A helical surface that mixes grease with charge sets an antibody two tasks: cover the exposed leucines, methionines and phenylalanines, and accommodate the acidic side chains beside them. The target here is an HPt domain-containing protein from Schleiferiaceae, and the binder is an antibody Fv. Every structure and binding outcome below is computed, not measured.

Target sequence: MGNLFSLRQLEELSGGMSEFVDSMIETFLEHTPTQLNDLVKAFKEGRWVDMGNLAHKIKPSIDLFEIPGIQQTIRDVEKIGKSGAPTPDLESKVMEVQNVLNEVFKQLRNR

Starting design: VH: QVQLQQSGAELVRPGTSVKISCKASGYTFTIPWYGWVKQRPGHGLEWIGDIITVFDKINYNEKFKGKATLTADTSSSTAYMQLSSLTSEDSAVYFCATLYDFGQYWGQGTTLTVSS VL: DIQMTQSSSSFSVSLGDRTTITCKASEDVSNRLAWFQQKPGNAPRLLISGASTLRTGVPSRFSGSGSGKDYTLSITSLQTEDVATYYCQQYNKYPHTFGGGTKLEIK

Co-folded model of the target and the binder:
Amino acid sequence: MGNLFSLRQLEELSGGMSEFVDSMIETFLEHTPTQLNDLVKAFKEGRWVDMGNLAHKIKPSIDLFEIPGIQQTIRDVEKIGKSGAPTPDLESKVMEVQNVLNEVFKQLRNR
Amino acid sequence: QVQLQQSGAELVRPGTSVKISCKASGYTFTIPWYGWVKQRPGHGLEWIGDIITVFDKINYNEKFKGKATLTADTSSSTAYMQLSSLTSEDSAVYFCATLYDFGQYWGQGTTLTVSS
Amino acid sequence: DIQMTQSSSSFSVSLGDRTTITCKASEDVSNRLAWFQQKPGNAPRLLISGASTLRTGVPSRFSGSGSGKDYTLSITSLQTEDVATYYCQQYNKYPHTFGGGTKLEIK
């Protein structure tokens, strides 16, 4: 199974400094799983605006690690959530974000 | 190449506040991290805190909690540090830096003079 | 807080000599240790990260070593442009702390 993330942007920003890349990964693994869990909880509880705000907070991490397949999905979750009006496909989008990010966390922990 | 441009020198009175800016340029992606360092003659370098914009996380040196407030505007690639309740001990050169704990790219420094 | 101690605040060296600057942490920092050079009127310049990794554009006469609590910066064949103050910094734990600095002067 290939990696669902890229370290390219971090390596460019770091000037090749592996400690920077490792520190960003450690921070991501410490912080983002809690944000994701809160997002899923907000979805399950019908707290649409809270869900959208959490998607907004996670979005920069998804872009930084260039996580394929969910860059647009997280933006859709943000927009739908902030509108306060869930769409029929919202659940599938939230589950896709959750599934992809959980696999990314697993891959980064085992790198 | 990333460049950091800080706002100019400030001469202010005790008890006031100042806001120092740090604008990043020369890159294709959002800068995820800004650190701030204080330097006084005879006191070396002190880490004030950092803001990790990617994770919306701010870490302060306990010594500077209540003194410094860190913010960032990702749309303008600008980090800010507000220093409040200024005293003569706050007179220093303040640097912003980017890249985690190391500061691979540094601003030119902002000299703050607090004078009664 | 992790205290970082540089044993000498200043010393004089001759051009061309080998020089070492030491830095001791109050606890193990697991090689999360950086060395900075600073000249008057300028921002600090990162020389070495990870205790021993020389940064791009830094002359090869600079090197770092050490582990645990004890770290050194070495400069071989000292040049006039190496006159500066050198700081270590640990980044293993918040708050990240600097040593007091070591100023190199020419004899």

Numbering runs sequentially along each chain, not by an antibody convention. The starting design is the first running best.

## Design 1: CDR-H3

Q: Heavy-chain Leu99 rests on target Leu13 and Phe20, while Asp101 has no stable contact. For predicted binding, is Leu99→Val + Asp101→Lys an upgrade or a downgrade?

A: A downgrade. The variant has no reliable pose, so contacts cannot explain why.

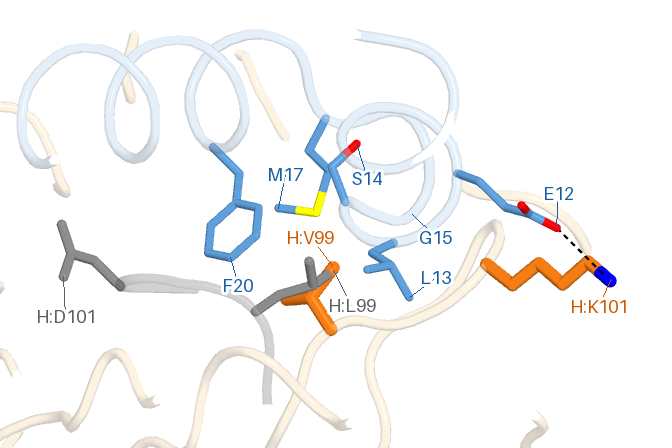
Heavy-chain Leu99→Val + Asp101→Lys near target Leu13 and Phe20, with old side chains gray, new ones orange and target residues blue. Here and below, any dashes link polar atoms that lie close in one sampled model; a bond that most other predictions lack is treated as absent in the text.

## Design 2: CDR-H2 and CDR-L3

Q: Heavy-chain Asp56 grazes target Lys57, and light-chain Tyr91 lies against target Glu19. Is predicted binding lost with Asp56→Glu + Tyr91→Lys?

A: Yes, it declines. The charges look complementary, but no dependable pose emerges to show them pairing.

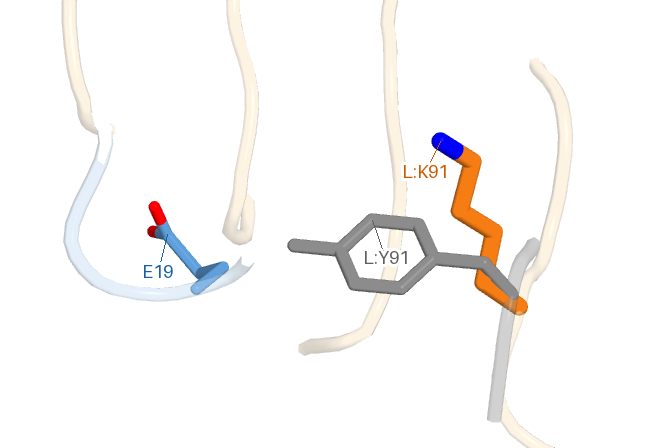
Light-chain Tyr91→Lys beside target Glu19, overlaid on the earlier pose.

## Design 3: Three loops

Q: Heavy-chain Tyr100 has no steady partner, while heavy-chain Asp56 and light-chain Tyr91 meet target Lys57 and Glu19. Would Asp56→Thr + Tyr100→Asp + Tyr91→His hurt binding?

A: Yes, it's predicted to hurt. Placement is uncertain, though adding a carboxylate near an acidic surface may contribute.

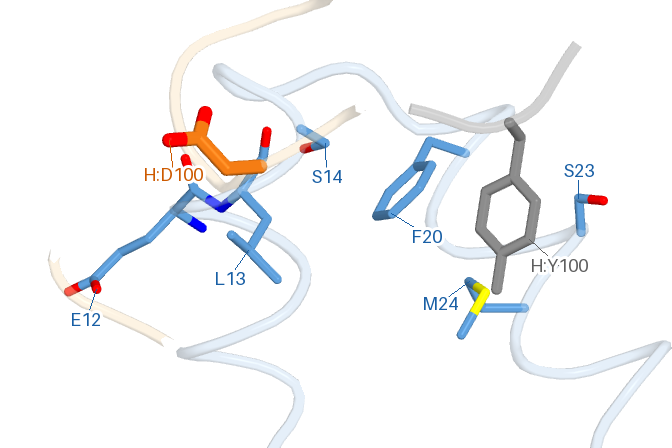
Heavy-chain Tyr100→Asp near target Glu12, Leu13 and Phe20, overlaid on the earlier pose.

## Design 4: Two rings and an arginine

Q: Heavy-chain Phe55 covers target Met24, Thr27 and Phe28. Light-chain Arg32 has no lasting contact, and light-chain Tyr91 touches target Glu19. Does predicted binding rise after Phe55→Val + Arg32→Asn + Tyr91→Asn?

A: No, it falls, and the pose is unresolved. Valine plausibly covers less of that nonpolar patch, but the replacements cannot be separated.

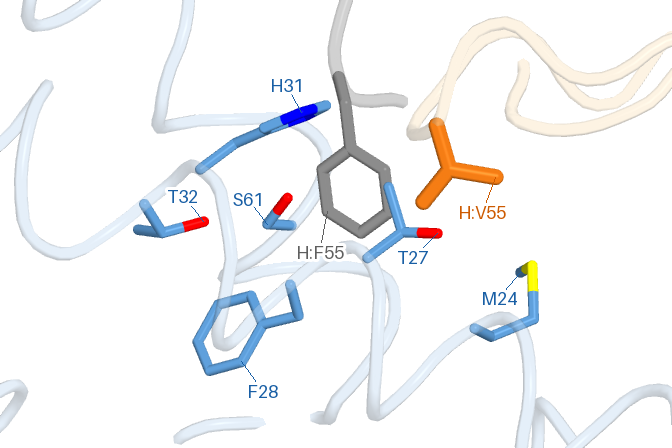
Heavy-chain Phe55→Val with target Met24, Thr27 and Phe28.

## Design 5: CDR-H1 and CDR-H2

Q: Heavy-chain Pro32 sits against target Leu13 and Met24, and heavy-chain Ile52 brushes target Thr27. Is Pro32→Phe + Ile52→Asp a predicted upgrade or downgrade?

A: A downgrade, with no trustworthy pose. Losing proline may loosen the loop, and aspartate is costly to bury beside nonpolar groups.

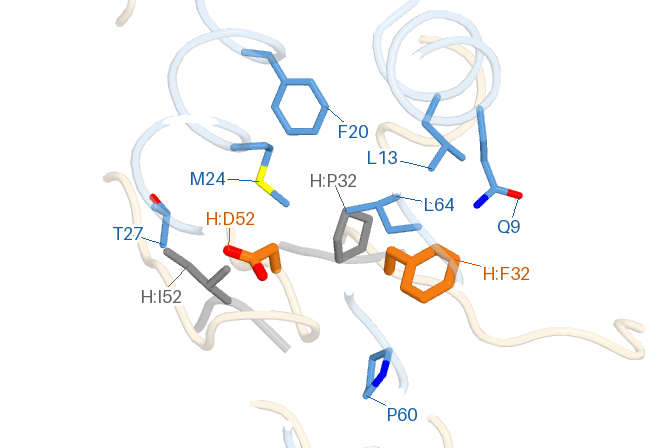
Heavy-chain Pro32→Phe + Ile52→Asp near target Leu13, Met24 and Thr27.

## Design 6: Loops and framework

Q: Light-chain Ser49 touches target Met17; heavy-chain Tyr100 and light-chain Thr56 lack steady contacts. Is predicted binding lost with Tyr100→Phe + Ser49→Lys + Thr56→Pro?

A: Yes, it weakens. The model cannot place the variant firmly, but a long lysine might crowd the methionine.

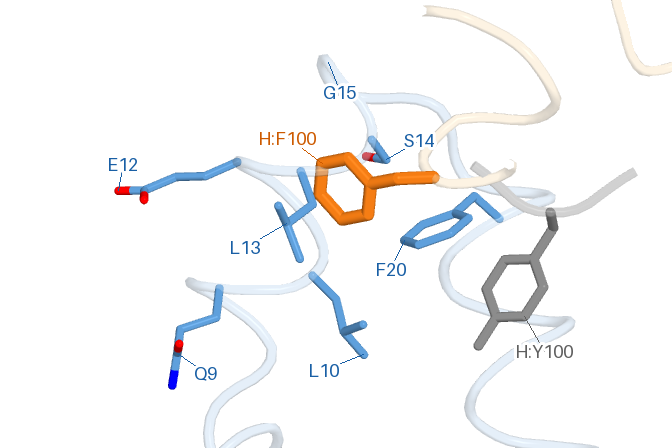
Heavy-chain Tyr100→Phe near target Leu13 and Phe20, overlaid on the earlier pose.

## Design 7: Heavy-chain 31 and 105

Q: Neither heavy-chain Ile31 nor Tyr105 holds a consistent target contact. Would Ile31→Thr + Tyr105→Phe hurt binding?

A: No, the prediction shows no real effect. That fits peripheral positions, although the pose is uncertain. The running best stays.

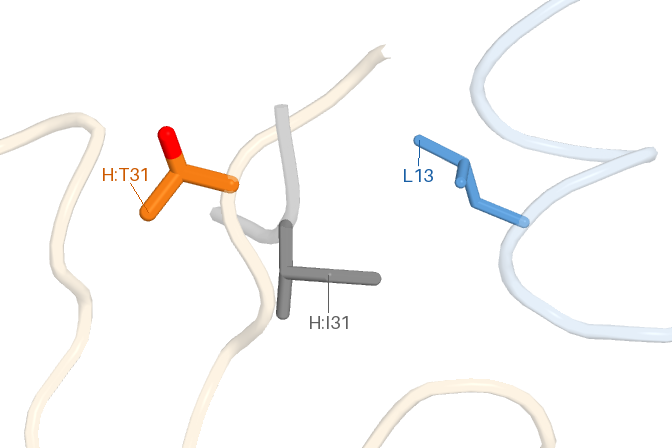
Heavy-chain Ile31→Thr with target Leu13.

## Design 8: Two lysines

Q: Heavy-chain Asp101 has no stable partner, and light-chain Tyr91 leans on target Glu19. Does predicted binding rise after Asp101→Lys + Tyr91→Lys?

A: Yes, it rises, making this the running best. The pose shifts, with Lys101 against target Glu12 and Lys91 against Glu19. Light-chain Arg32 gains a salt bridge to target Asp22, while heavy-chain Leu99 and light-chain Leu46 reach target Met17.

Added positive charge probably suits this acidic face. Yet each lysine appeared earlier in a losing pair, so the combination seems to matter.

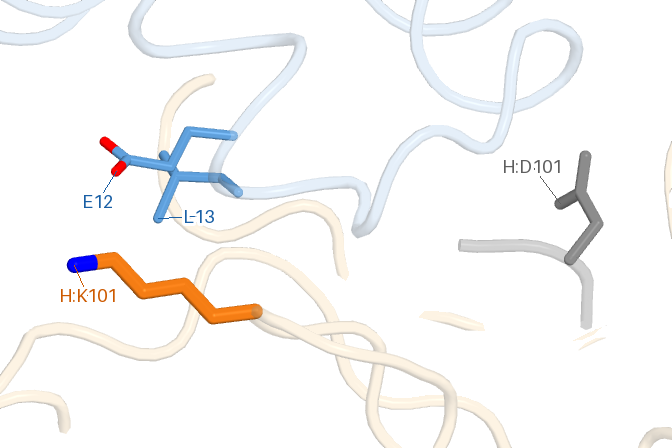
Heavy-chain Asp101→Lys near target Glu12 and Leu13, with the old binder overlaid on the new pose.

## Design 9: Light-chain 32 and 49

Q: Light-chain Arg32 now touches target Glu19 and forms salt bridges with Asp22 and Glu26. Light-chain Ser49 meets target Met17. Is Arg32→Met + Ser49→Tyr a predicted upgrade or downgrade?

A: A large downgrade, without a reliable pose. Methionine cannot make salt bridges, and tyrosine may be too bulky for serine's spot.

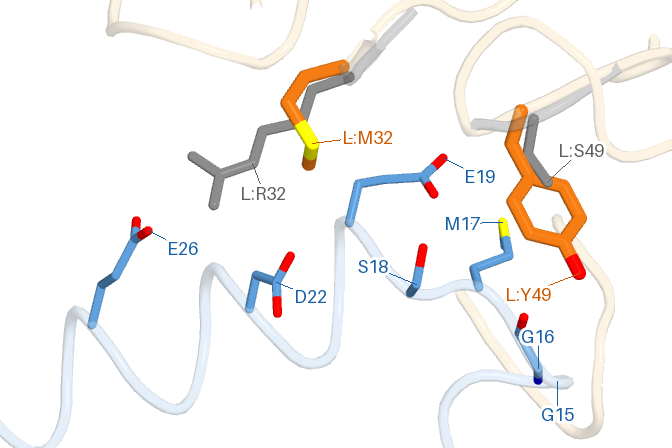
Light-chain Arg32→Met + Ser49→Tyr near target Met17, Asp22 and Glu26, overlaid on the earlier pose.

## Design 10: CDR-H3 and CDR-L1

Q: Heavy-chain Tyr100 now rests on target Leu13, and light-chain Arg32 pairs with target Asp22 and Glu26. Is predicted binding lost with Tyr100→Asp + Arg32→Leu?

A: Yes, it drops sharply, and no firm pose remains. Both replacements look mismatched, offering charge to a leucine and hydrocarbon to carboxylates.

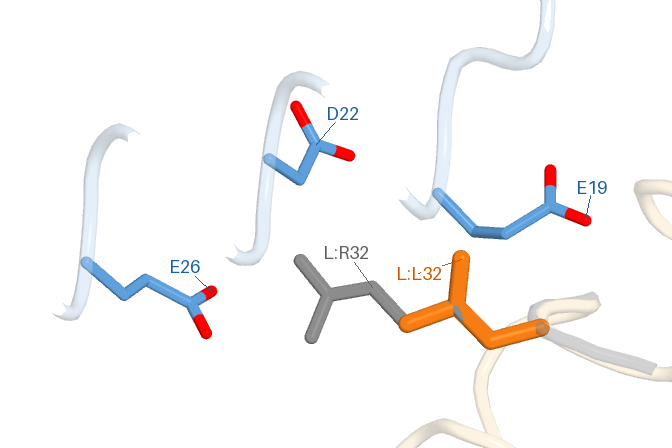
Light-chain Arg32→Leu with target Glu19, Asp22 and Glu26, overlaid on the earlier pose.

## Design 11: Around CDR-L2

Q: Light-chain Ser49 and Arg55 both touch target Met17, and Arg55 hydrogen-bonds to the backbone of target Gly15. Would Ser49→Arg + Arg55→His hurt binding?

A: Yes, it's predicted to hurt badly. The pose is unresolved, but histidine may fall short of that backbone, while arginine at 49 may crowd the loop.

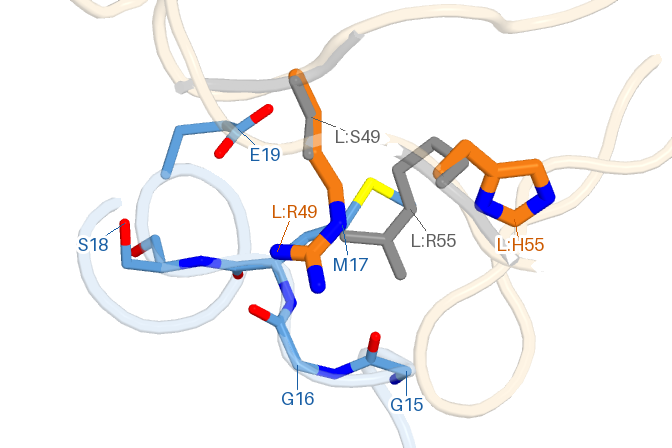
Light-chain Ser49→Arg + Arg55→His near target Gly15 and Met17, overlaid on the earlier pose.

## Design 12: Two phenylalanines

Q: Heavy-chain Phe55 spans target Met24, Thr27, Phe28 and Ser61, while heavy-chain Phe102 skims target Gly15. Does predicted binding rise after Phe55→Leu + Phe102→His?

A: No, it falls steeply, leaving no dependable pose. Together with the earlier valine, this suggests that position 55 needs a broad ring, though neither replacement comes alone.

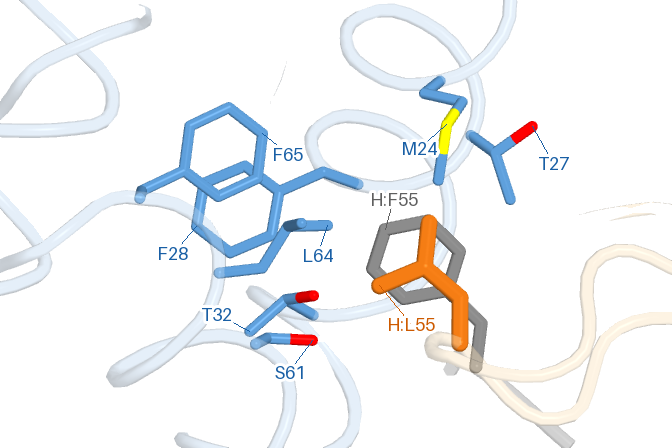
Heavy-chain Phe55→Leu with target Met24, Phe28, Leu64 and Phe65.

## Design 13: CDR-H2 and CDR-H3

Q: Heavy-chain Ile52 contacts target Met24, while heavy-chain Phe102 and Gln104 only graze target Gly15 and Met17, respectively. Is Ile52→Phe + Phe102→Tyr + Gln104→Glu a predicted upgrade or downgrade?

A: An upgrade, and all three join the running best. Phe52 covers target Met24 and Thr27, Tyr102 brushes target Glu12 and Gly15, and Glu104 has no steady contact. Heavy-chain Phe55 extends to target Leu64 and Phe65, and heavy-chain Asp56 gains a backbone hydrogen bond to target His31. Fuller packing around CDR-H2 is a plausible cause, but no replacement is isolated.

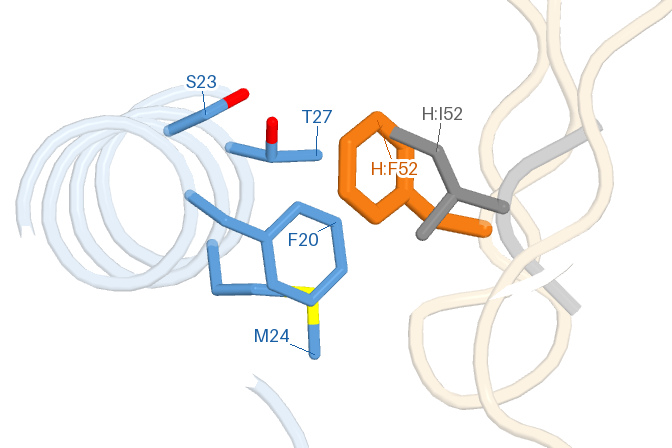
Heavy-chain Ile52→Phe with target Phe20, Met24 and Thr27.

## Design 14: Heavy-chain 33 and 103

Q: Heavy-chain Trp33 lies on target Phe20, and heavy-chain Gly103 has no stable contact. Is predicted binding lost with Trp33→Leu + Gly103→Thr?

A: No, it's preserved. In a different pose, Leu33 meets target Leu13 and Thr103 finds no steady partner. One nonpolar contact may substitute for another. The running best is unchanged.

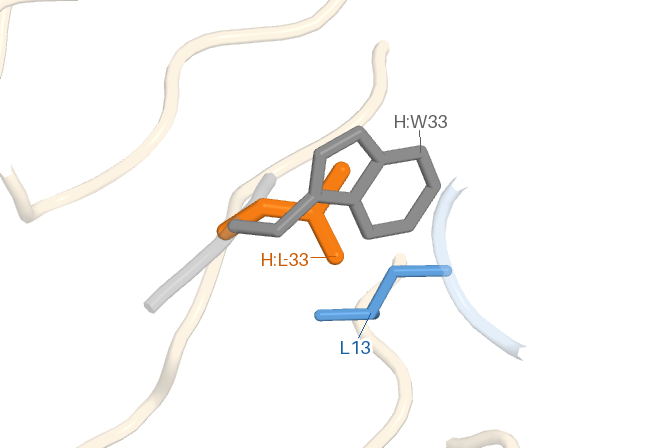
Heavy-chain Trp33→Leu with target Leu13, the old binder overlaid on the new pose.

## Design 15: Heavy-chain 56 and 99

Q: Heavy-chain Asp56 has a salt bridge to target Lys57 and a backbone hydrogen bond to target His31. Heavy-chain Leu99 touches target Met17 and Phe20. Would Asp56→Glu + Leu99→Thr hurt binding?

A: Yes, it's predicted to hurt. Glu56 still touches target Lys57 but loses both polar links, and Thr99 trades target Phe20 for Ser14 while keeping Met17. A new backbone bond from heavy-chain Lys101 to target Glu12 apparently cannot compensate.

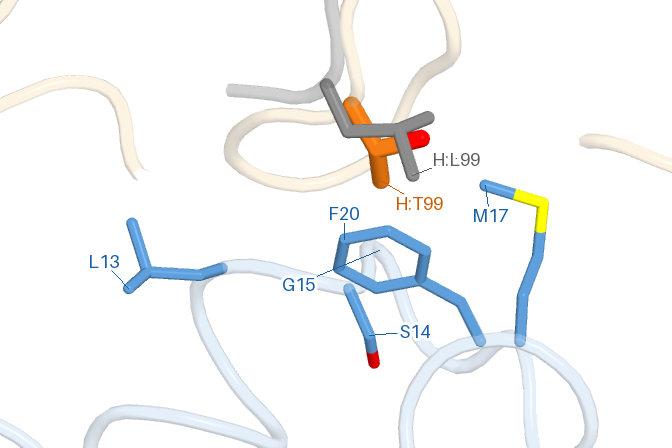
Heavy-chain Leu99→Thr near target Ser14, Met17 and Phe20.

## Design 16: Within CDR-H3

Q: Heavy-chain Leu99 packs against target Met17 and Phe20, and heavy-chain Tyr102 lightly touches target Glu12 and Gly15. Does predicted binding rise after Leu99→Val + Tyr102→Gly?

A: Yes, substantially, and this becomes the running best. Val99 keeps both nonpolar partners, Gly102 forms backbone-to-backbone hydrogen bonds with target Leu13 and Ser14, and heavy-chain Pro32 gains contact with Leu13. Shedding the ring probably lets the backbones approach. Credit stays with the pair, and Val99 was part of a loss in Design 1, so context seems to matter again.

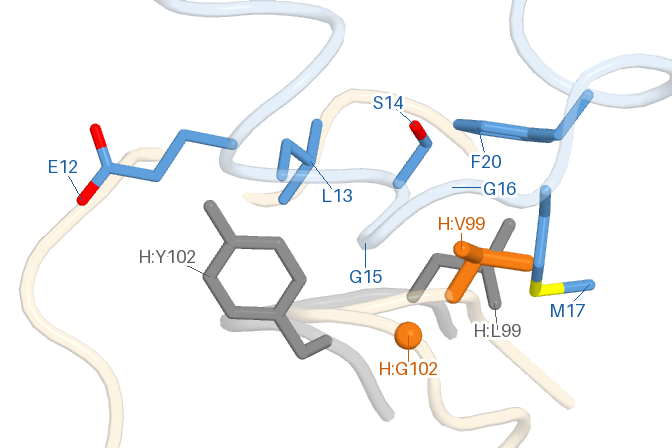
Heavy-chain Leu99→Val + Tyr102→Gly near target Leu13, Ser14, Met17 and Phe20.

## The resulting antibody

Design 16 is the overall best, with a confidently modelled interface and far better predicted binding than the start. It carries heavy-chain Ile52→Phe + Leu99→Val + Asp101→Lys + Phe102→Gly + Gln104→Glu and light-chain Tyr91→Lys.

Final design: VH: QVQLQQSGAELVRPGTSVKISCKASGYTFTIPWYGWVKQRPGHGLEWIGDIFTVFDKINYNEKFKGKATLTADTSSSTAYMQLSSLTSEDSAVYFCATVYKGGEYWGQGTTLTVSS VL: DIQMTQSSSSFSVSLGDRTTITCKASEDVSNRLAWFQQKPGNAPRLLISGASTLRTGVPSRFSGSGSGKDYTLSITSLQTEDVATYYCQQKNKYPHTFGGGTKLEIK

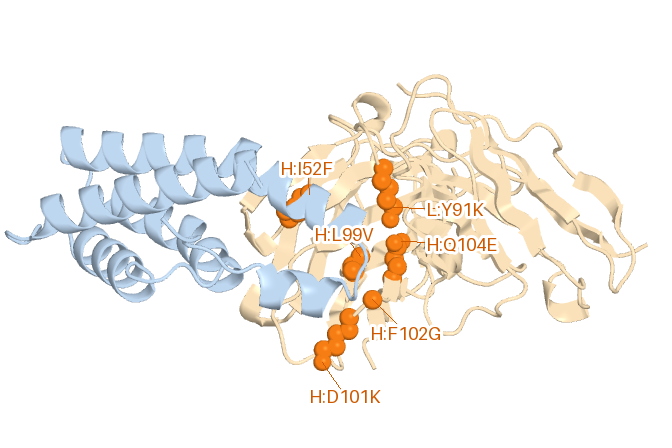
The final complex, with target pale blue, binder pale orange and side chains that differ from the start as orange spheres.

## What this target wants

The predictions favor aromatic rings at heavy-chain 52 and 55 over target Met24 and Thr27, with Phe55 also reaching Phe28, Leu64 and Phe65. Nonpolar heavy-chain 99 covers target Met17 and Phe20, while heavy-chain Pro32 and Tyr100 cover Leu13. Heavy-chain Lys101 and a compact Gly102 bond backbone to backbone around target Leu13.

Around that core, they favor light-chain Arg32 for target Asp22 and Glu26, light-chain Arg55 for the Gly15 backbone, and heavy-chain Asp56 for target Lys57. Light-chain Lys91 arrives with a predicted gain but keeps no steady contact in the final model.

The predictions discourage shrinking heavy-chain Phe55, putting aspartate at heavy-chain 52 or 100, neutralizing light-chain Arg32 and enlarging light-chain Ser49. Every design combines replacements, so these preferences are inferred from combinations.